Client: The target is a bacterial HPr family phosphocarrier protein: MGPDHLDGRPAALCTSEREHSRGGDEFMAVRTAKISDPVGLHLRAASRIVQVAKRYDSEIQISYDGIQTNAKSILGLASLRARHLAPVEISAEGPDETDALDALVNLIERELGEEA

The starting minibinder is: MSEEERRREIREEWALGGIDVSEFEEAFEKALAAPEKFNESKVKLIDNMAEVAQEFFTASLAKYDDEKIKKAFRKFLKLREEYLKKAKAWRASQ

The predicted pose of the binder on its target:
């Protein structure tokens, strides 16, 4: 989290998310990954990310430069405008959140740059 | 491969059937569903969505005379016009 004004939202708006169990004390799992694709997070790269993300039941978000989108949306991902080597944050919450994060970080940091 | 050549190749791959155009409509409609929840981050995302979608439809229609793409483009243009009105109202209320 950057300074309070970076994303235009005060911290108070993060209350009352009932899908996030507070009694179990699980916070959303978060990882950072650098975009390996030499052109950045364009539509083809976004499509590959979506194909992987849709294998998992977890809710997955990707954030960059104060913008957040659903990792299962091609248009949303391309709209982040993340360039080569841009650090994106990936968060997941759900039954397979760890597996989803592992898969997405590997894809973003290694496989996008190799083109396949 | 140059960056421009790679961008052209990517646009051609998508125009050849990589994208279900209804997904673009759904993503844009979902983003617009709660204008009372607009903030700078969401408006910036939707602005970017509109630009990416415009590039996609323009590139696709430059290559294909396809009635499904034309219909989706018309729906996109109506959604974009609706968004611009809502975004203008939101900015005026800030």
């Amino acid at each position: 989290m950057g300074p309070d004004h970076l994303d235009g939202r005060p911290a108070a708006l993060c209350t009352s998310e009932r899908e996030h169990s507070r009694g179990g004390d699980e916070f959303m799992a978060v990882r950072t990954a650098k975009i390996s694709d030499p052109v950045g997070l364009h539509l083809r790269a976004a499509s590959r990310i979506v194909q992987v993300a849709k294998r998992y039941d977890s809710e997955i978000q990707i954030s960059y430069d104060g913008i957040q989108t659903n990792a299962k949306s091609i248009l949303g991902l391309a709209s982040l405008r993340a360039r080569h080597l841009a650090p994106v944050e990936i968060s997941a919450e759900g039954p397979d959140e760890t597996d989803a994060l592992d898969a997405l970080v590997n894809l973003i940091e290694r496989e996008l740059g190799e083109e396949a | 491969m140059s960056e421009e050549e790679r961008r052209r190749e990517i646009r051609e791959e998508w125009a050849l059937g990589g994208i279900d155009v209804s997904e673009f409509e759904e993503a844009f409609e979902k983003a617009l569903a709660a204008p009372e929840k607009f903030n700078e981050s969401k408006v910036k995302l939707i602005d970017n969505m509109a630009e990416v979608a415009q590039e996609f439809f323009t590139a696709s229609l430059a290559k294909y005379d396809d009635e499904k793409i034309k219909k989706a483009f018309r729906k996109f243009l109506k959604l974009r016009e609706e968004y611009l009105k809502k975004a203008k109202a939101w900015r005026a209320s800030q």

Where do they meet?

Consultant: The binder's first two helices lie against a hydrophobic patch formed by the target's Leu43, Leu75 and Ala78. Beside it are Ser79 and a strand carrying Ile67, with Arg44, Asp65 and Arg81 around the rim. Every structure and outcome here comes from computation, and no affinity has been measured. Each mutant is compared with the template, meaning the best design so far.

Client: The first mutant changes the binder's Asp20 to Asn in helix 1 and Lys42 to His in helix 2. Neither starts with a steady target contact.

Consultant: Predicted affinity is lower. The new residues make no steady contact either, but the binder shifts and its Glu13 stops packing against the target's Arg44. Any effect seems indirect.

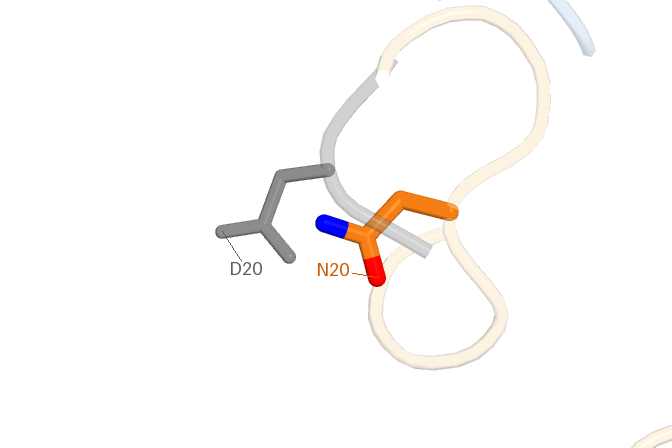
Asp20 to Asn, with the old side chain gray and the new orange; target residues, blue in these close-ups, are too distant to appear. Here and below, any dashes link polar atoms that lie close in one sampled model; the text counts only contacts that most of the models share.

Client: What about Lys42 to His, Ala53 to Val and Ala62 to Gly? Only Ala53, in helix 2, reaches the target, grazing Leu75.

Consultant: This gives lower predicted affinity. Val53 packs against Leu75, but the pose moves, and the binder's Phe24 and Glu13 lose their packing on Leu75 and Arg44. Glycine may also loosen helix 2.

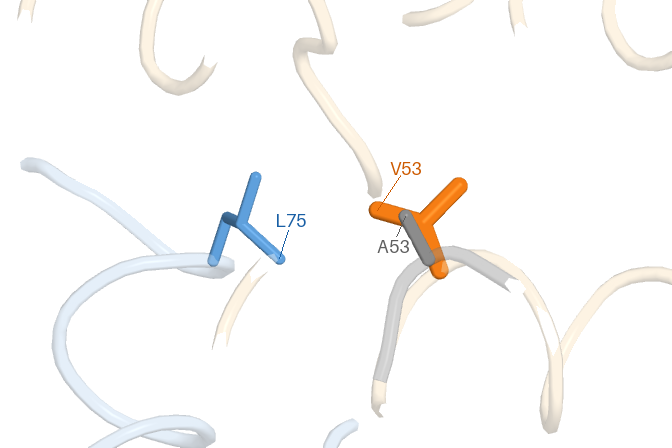
Ala53 to Val beside the target's Leu75.

Client: Take Arg7 to Val, Asn48 to Trp and Met49 to Ile. Arg7 has no steady contact. In helix 2, Asn48 and Met49 both hydrogen-bond with the target's Ser79, and they pack against Arg81 and Leu75 respectively.

Consultant: Predicted affinity is far lower, and no reliable binding position emerges. Tryptophan lacks asparagine's side-chain amide, and branched isoleucine may fit poorly where flexible methionine lies, though the swaps cannot be judged separately.

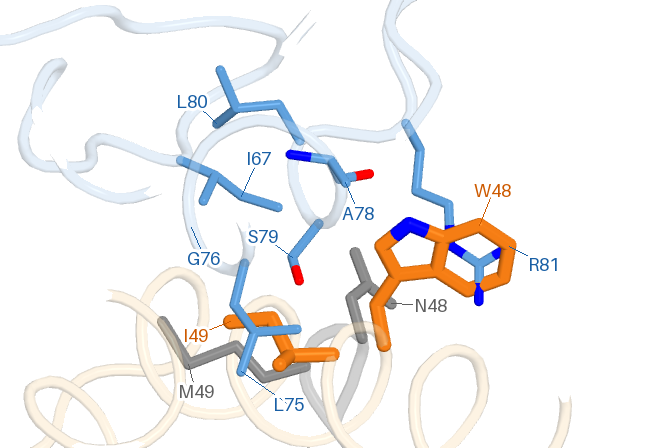
Asn48 to Trp and Met49 to Ile, overlaid on the template pose near the target's Leu75, Ser79 and Arg81.

Client: How about Glu13 to Leu, Asn39 to Phe and Asn48 to Asp? Glu13 forms a salt bridge with the target's Arg44, loop residue Asn39 has no steady contact, and Asn48 bonds to the Ser79 backbone.

Consultant: The mutant comes out far lower in predicted affinity. Asp48 gains a salt bridge to Arg81 but loses the backbone bond, probably because a carboxylate cannot donate hydrogen bonds. Leu13 gives up Arg44, and the shifted binder also loses its links to Asp65 and Gly66.

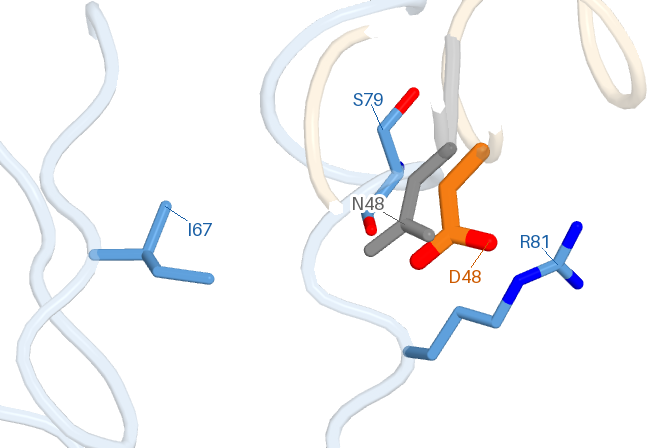
Asn48 to Asp with the target's Ile67, Ser79 and Arg81.

Client: And Asn48 to Asp with Lys44 to Glu and Phe56 to Leu? Besides Asn48's bond to Ser79, Lys44 pairs with the target's Asp65 and rests on Ile67, while Phe56 covers Leu43.

Consultant: Again predicted affinity is far lower, this time without a dependable pose. Glu44 could repel Asp65, Asp48 lacks the donor, and the smaller Leu56 may leave Leu43 exposed.

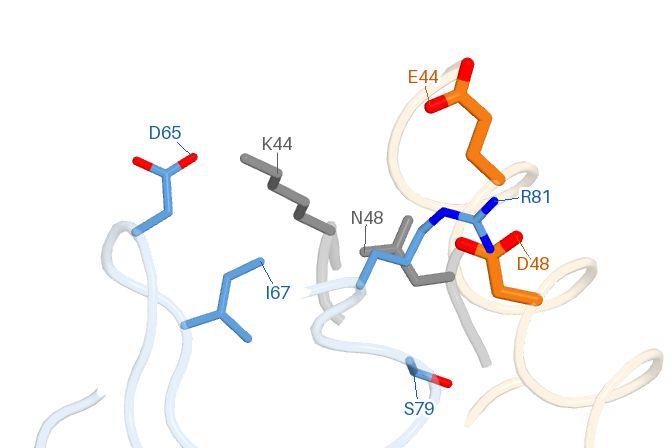
Asn48 to Asp and Lys44 to Glu near the target's Asp65, Ile67, Ser79 and Arg81.

Client: Consider Ala31 to Phe in helix 1, Lys42 to His and Ala53 to Val. Their only starting contact is Ala53 brushing the target's Leu75.

Consultant: Predicted affinity is higher, so all three swaps enter the template. Val53 and the binder's Glu23 now pack against Leu75, and Glu55 pairs with Arg81, although the Phe24 contact and Lys44's salt bridge disappear. The earlier Val53 mutant had Gly62 and lacked Phe31, so those positions seem to matter. Neither touches the target steadily; they may affect how the helices sit together.

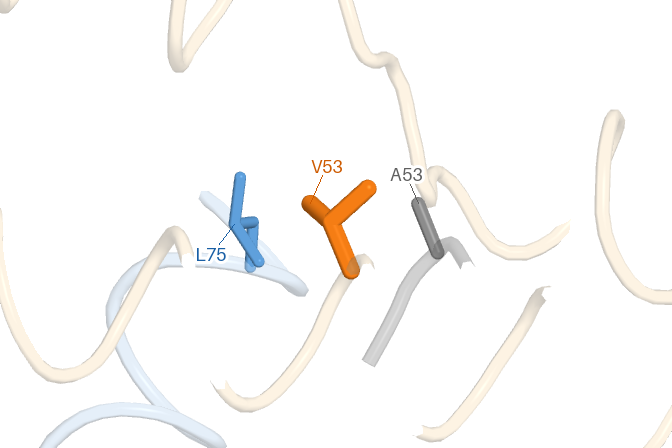
Ala53 to Val next to the target's Leu75.

Client: What of Asn39 to Ser, His42 to Gln and Asn48 to Ile? Only Asn48 holds the target, through Ser79.

Consultant: The result is lower predicted affinity. Ile48 packs against Ser79 and Arg81, but the backbone bond is gone, and the binder's Val52 leaves Leu43. Like the other replacements at 48, this suggests that extra packing or charge cannot substitute for the amide.

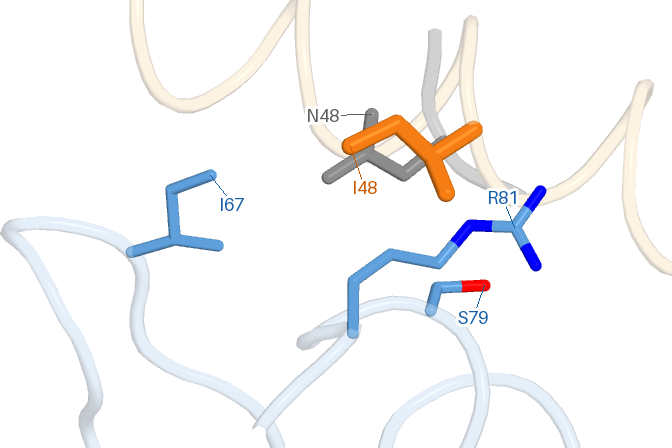
Asn48 to Ile with the target's Ile67, Ser79 and Arg81.

Client: In helix 1, suppose we change Trp14 to Phe and Glu23 to Gln. Trp14 leans on the target's Leu43, while Glu23 hydrogen-bonds to Ser73 and lies against Leu75.

Consultant: Predicted affinity ends up lower. Phe14 no longer reaches Leu43, and Gln23 keeps Leu75 but loses Ser73 as the pose shifts. The smaller ring and the neutral, weaker hydrogen-bond acceptor could both contribute.

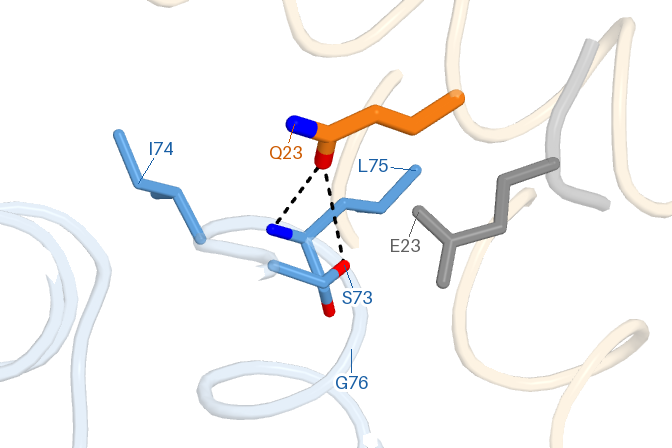
Glu23 to Gln near the target's Ser73 and Leu75.

Client: How do Gly18 to Ala, Lys30 to Pro and Leu45 to Lys fare? Gly18 skims the target's Ile74 and Leu75, Lys30 has no steady contact, and Leu45, in helix 2, packs among Ile67, Thr69 and Ser79.

Consultant: Together they give lower predicted affinity. Lys45 hydrogen-bonds to Thr69 and the Gln68 backbone but lets go of Ser79. Those bonds may not repay the lost leucine fit, and proline may distort helix 1.

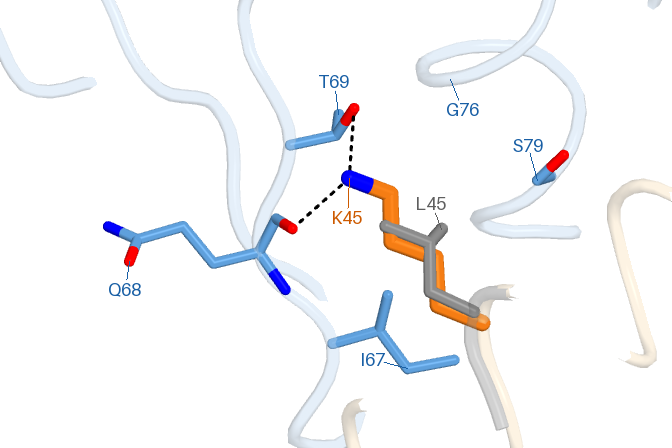
Leu45 to Lys among the target's Ile67, Gln68, Thr69 and Ser79.

Client: Now Asp20 to Asn and Lys30 to His. Asp20 only brushes the target's Leu75, and Lys30 has no steady partner.

Consultant: Here predicted affinity is higher, and both swaps join the template. The pose shifts, Asn20 packs against Leu43, and Glu23 gains a bond to the Leu75 backbone. His30 makes no steady contact. A neutral residue may sit more comfortably by these leucines, but Asn20 also appeared in an unsuccessful mutant, so context seems to count.

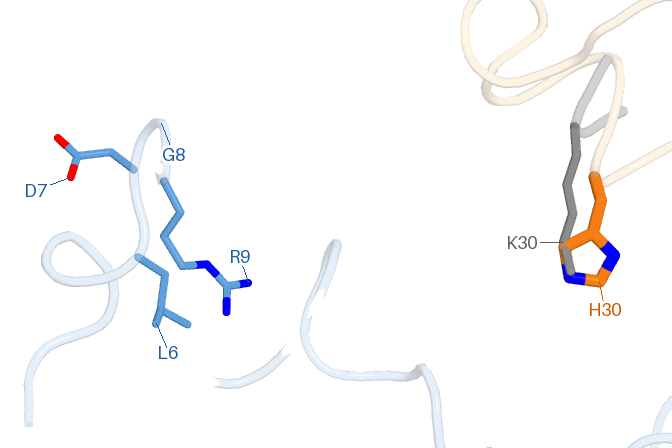
Lys30 to His near the target's Leu6, Asp7, Gly8 and Arg9.

Client: What happens with Leu45 to Gly and Val53 to Tyr? Leu45 sits against the target's Ile67, Thr69 and Ser79, and Val53 against Leu75.

Consultant: Predicted affinity is far lower, with no convincing placement on the target. Glycine removes the packing side chain and weakens helices, while tyrosine may be too large beside Leu75. Either could be responsible.

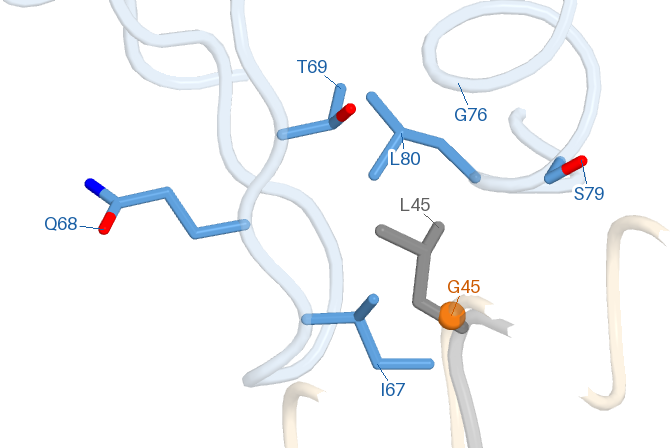
Leu45 to Gly, overlaid on the template pose by the target's Ile67, Thr69 and Ser79.

Client: Take Lys44 to Arg, Leu45 to Arg and Glu51 to Gln. Lys44 and Leu45 share the target's Ile67, Leu45 also meets Thr69 and Ser79, and Glu51 pairs with Arg81.

Consultant: These bring far lower predicted affinity. Arg45 hydrogen-bonds to Thr69 and Ser79, but Arg44 loses Ile67 and neutral Gln51 cannot keep the salt bridge. The displaced binder also loses the bonds from Glu23 to Leu75 and Met49 to Ser79. New polar contacts at 45 again seem insufficient compensation.

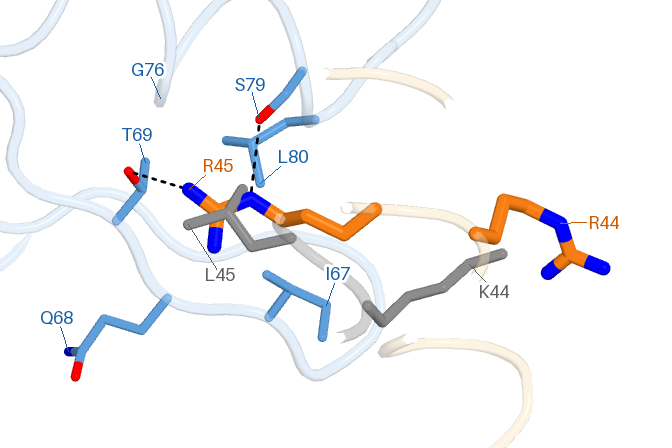
Leu45 to Arg and Lys44 to Arg near the target's Ile67, Thr69 and Ser79.

Client: How about Gly17 to Ala and His30 to Lys, both in helix 1? Neither has a steady target contact.

Consultant: Predicted affinity is higher, and this becomes the template. In the adjusted pose, Lys30 packs against the target's Arg9, Glu23 against Ser73 and Val52 against Ser79, while Ser41 loses its bond to Gly66. Lys30 is simply the original residue restored, and its like-charged neighbor hardly explains the gain. Ala17 makes no steady contact but may stiffen the helix.

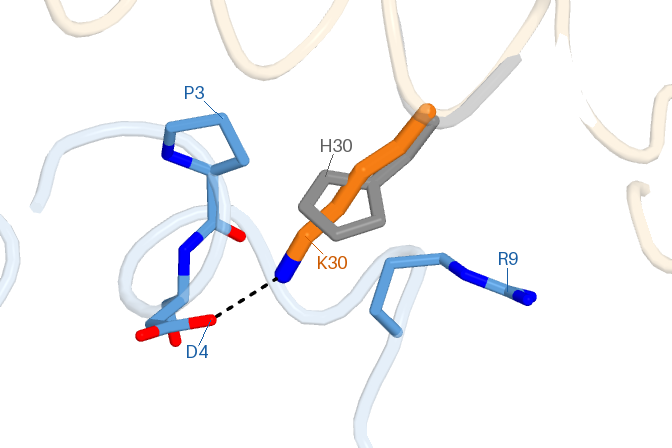
His30 to Lys near the target's Pro3, Asp4 and Arg9.

Client: And Asn20 to Pro with Ser41 to Val? Asn20 rests on the target's Leu43, and Ser41, in helix 2, grazes Gly66 and Ile67.

Consultant: That pair has lower predicted affinity. Pro20 packs against both Leu43 and Leu75, while Val41 makes only glancing contact. The binder shifts and Lys44 comes off Ile67, so proline's rigid backbone may cost more than its packing gains.

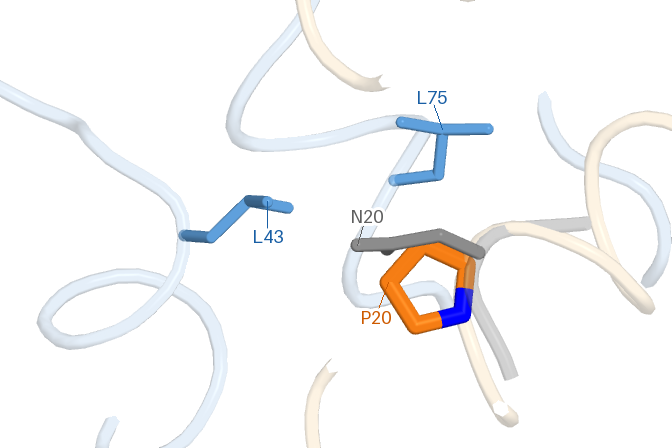
Asn20 to Pro with the target's Leu43 and Leu75.

Client: Consider Leu45 to Met and Val52 to Trp. Leu45 meets the target's Ile67, Thr69 and Ser79; Val52 nestles among Leu43, Leu75, Ala78 and Ser79.

Consultant: Predicted affinity is far lower, and the binder finds no trustworthy pose. Tryptophan probably overfills the space that suits valine, although the milder methionine swap cannot be cleared.

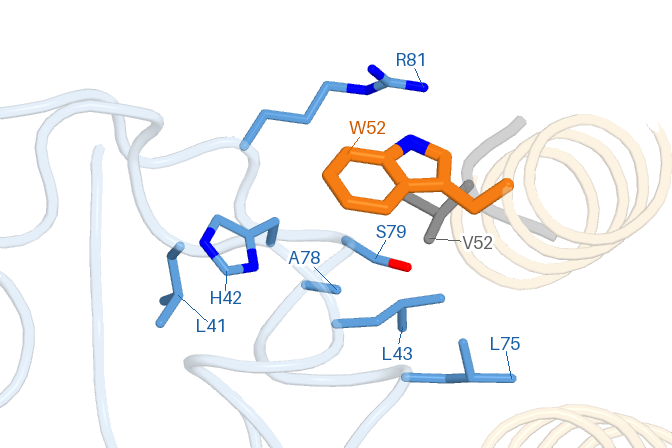
Val52 to Trp among the target's Leu43, Leu75, Ala78 and Ser79.

Client: What about Glu23 to His and Lys37 to Pro? Glu23 packs against the target's Ser73 and Leu75 and hydrogen-bonds to both. Loop residue Lys37 has no steady contact.

Consultant: The mutant is far lower in predicted affinity. The pose moves, and His23 retains only the Leu75 packing. Glutamine also lost the Ser73 bond, which suggests the carboxylate matters, though proline could disturb the loop too.

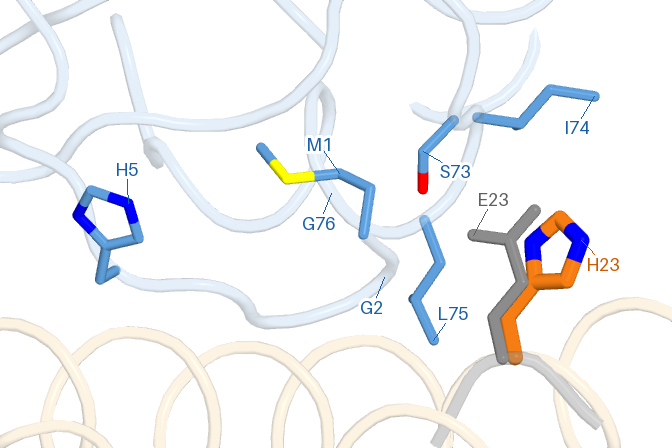
Glu23 to His near the target's Ser73, Ile74 and Leu75.

Client: How do Ile19 to Phe and Lys44 to Gly fare? Ile19, in helix 1, just reaches the target's Ile74, and Lys44 lies on Ile67.

Consultant: They leave predicted affinity far lower. Phe19 packs against Ile74, but the binder shifts, Asn20 and Glu23 lose their packing on Leu43 and Ser73, and Gly44 scarcely meets Ile67. The ring may displace helix 1, or glycine may weaken helix 2.

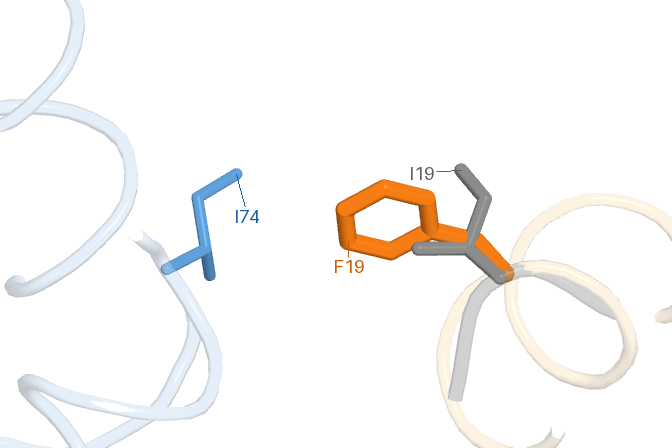
Ile19 to Phe beside the target's Ile74.

Client: Which design is best overall?

Consultant: The template carrying Ala17, Asn20, Phe31, His42 and Val53. Its predicted affinity is far higher than the starting design's, and its interface is modelled with confidence: MSEEERRREIREEWALAGINVSEFEEAFEKFLAAPEKFNESHVKLIDNMAEVVQEFFTASLAKYDDEKIKKAFRKFLKLREEYLKKAKAWRASQ

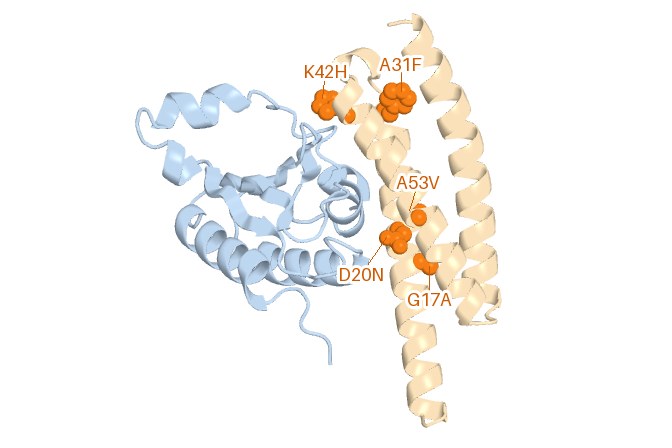
The final complex, with the target pale blue, the binder pale orange and the changed side chains as orange spheres.

Client: What does this target want from a binder?

Consultant: The predictions favor closely fitted hydrophobic side chains along helix 2: Leu45 against the target's Ile67, Thr69 and Ser79, compact Val52 between Leu43 and Leu75, Met49 and Val53 on Leu75, and Phe56 on Leu43. Around them, they favor Asn48's amide for the Ser79 backbone, Glu23's carboxylate for Ser73 and the Leu75 backbone, and acids at 51 and 55 for Arg81. Lys44's long chain covers Ile67, and neutral Asn20 meets Leu43.

Since swaps always come in groups, the cautions are inferences. The predictions argue against large aromatics at 52 or 53, positive charge at 45, replacing Asn48 or Glu23, and adding glycine or proline to the helices.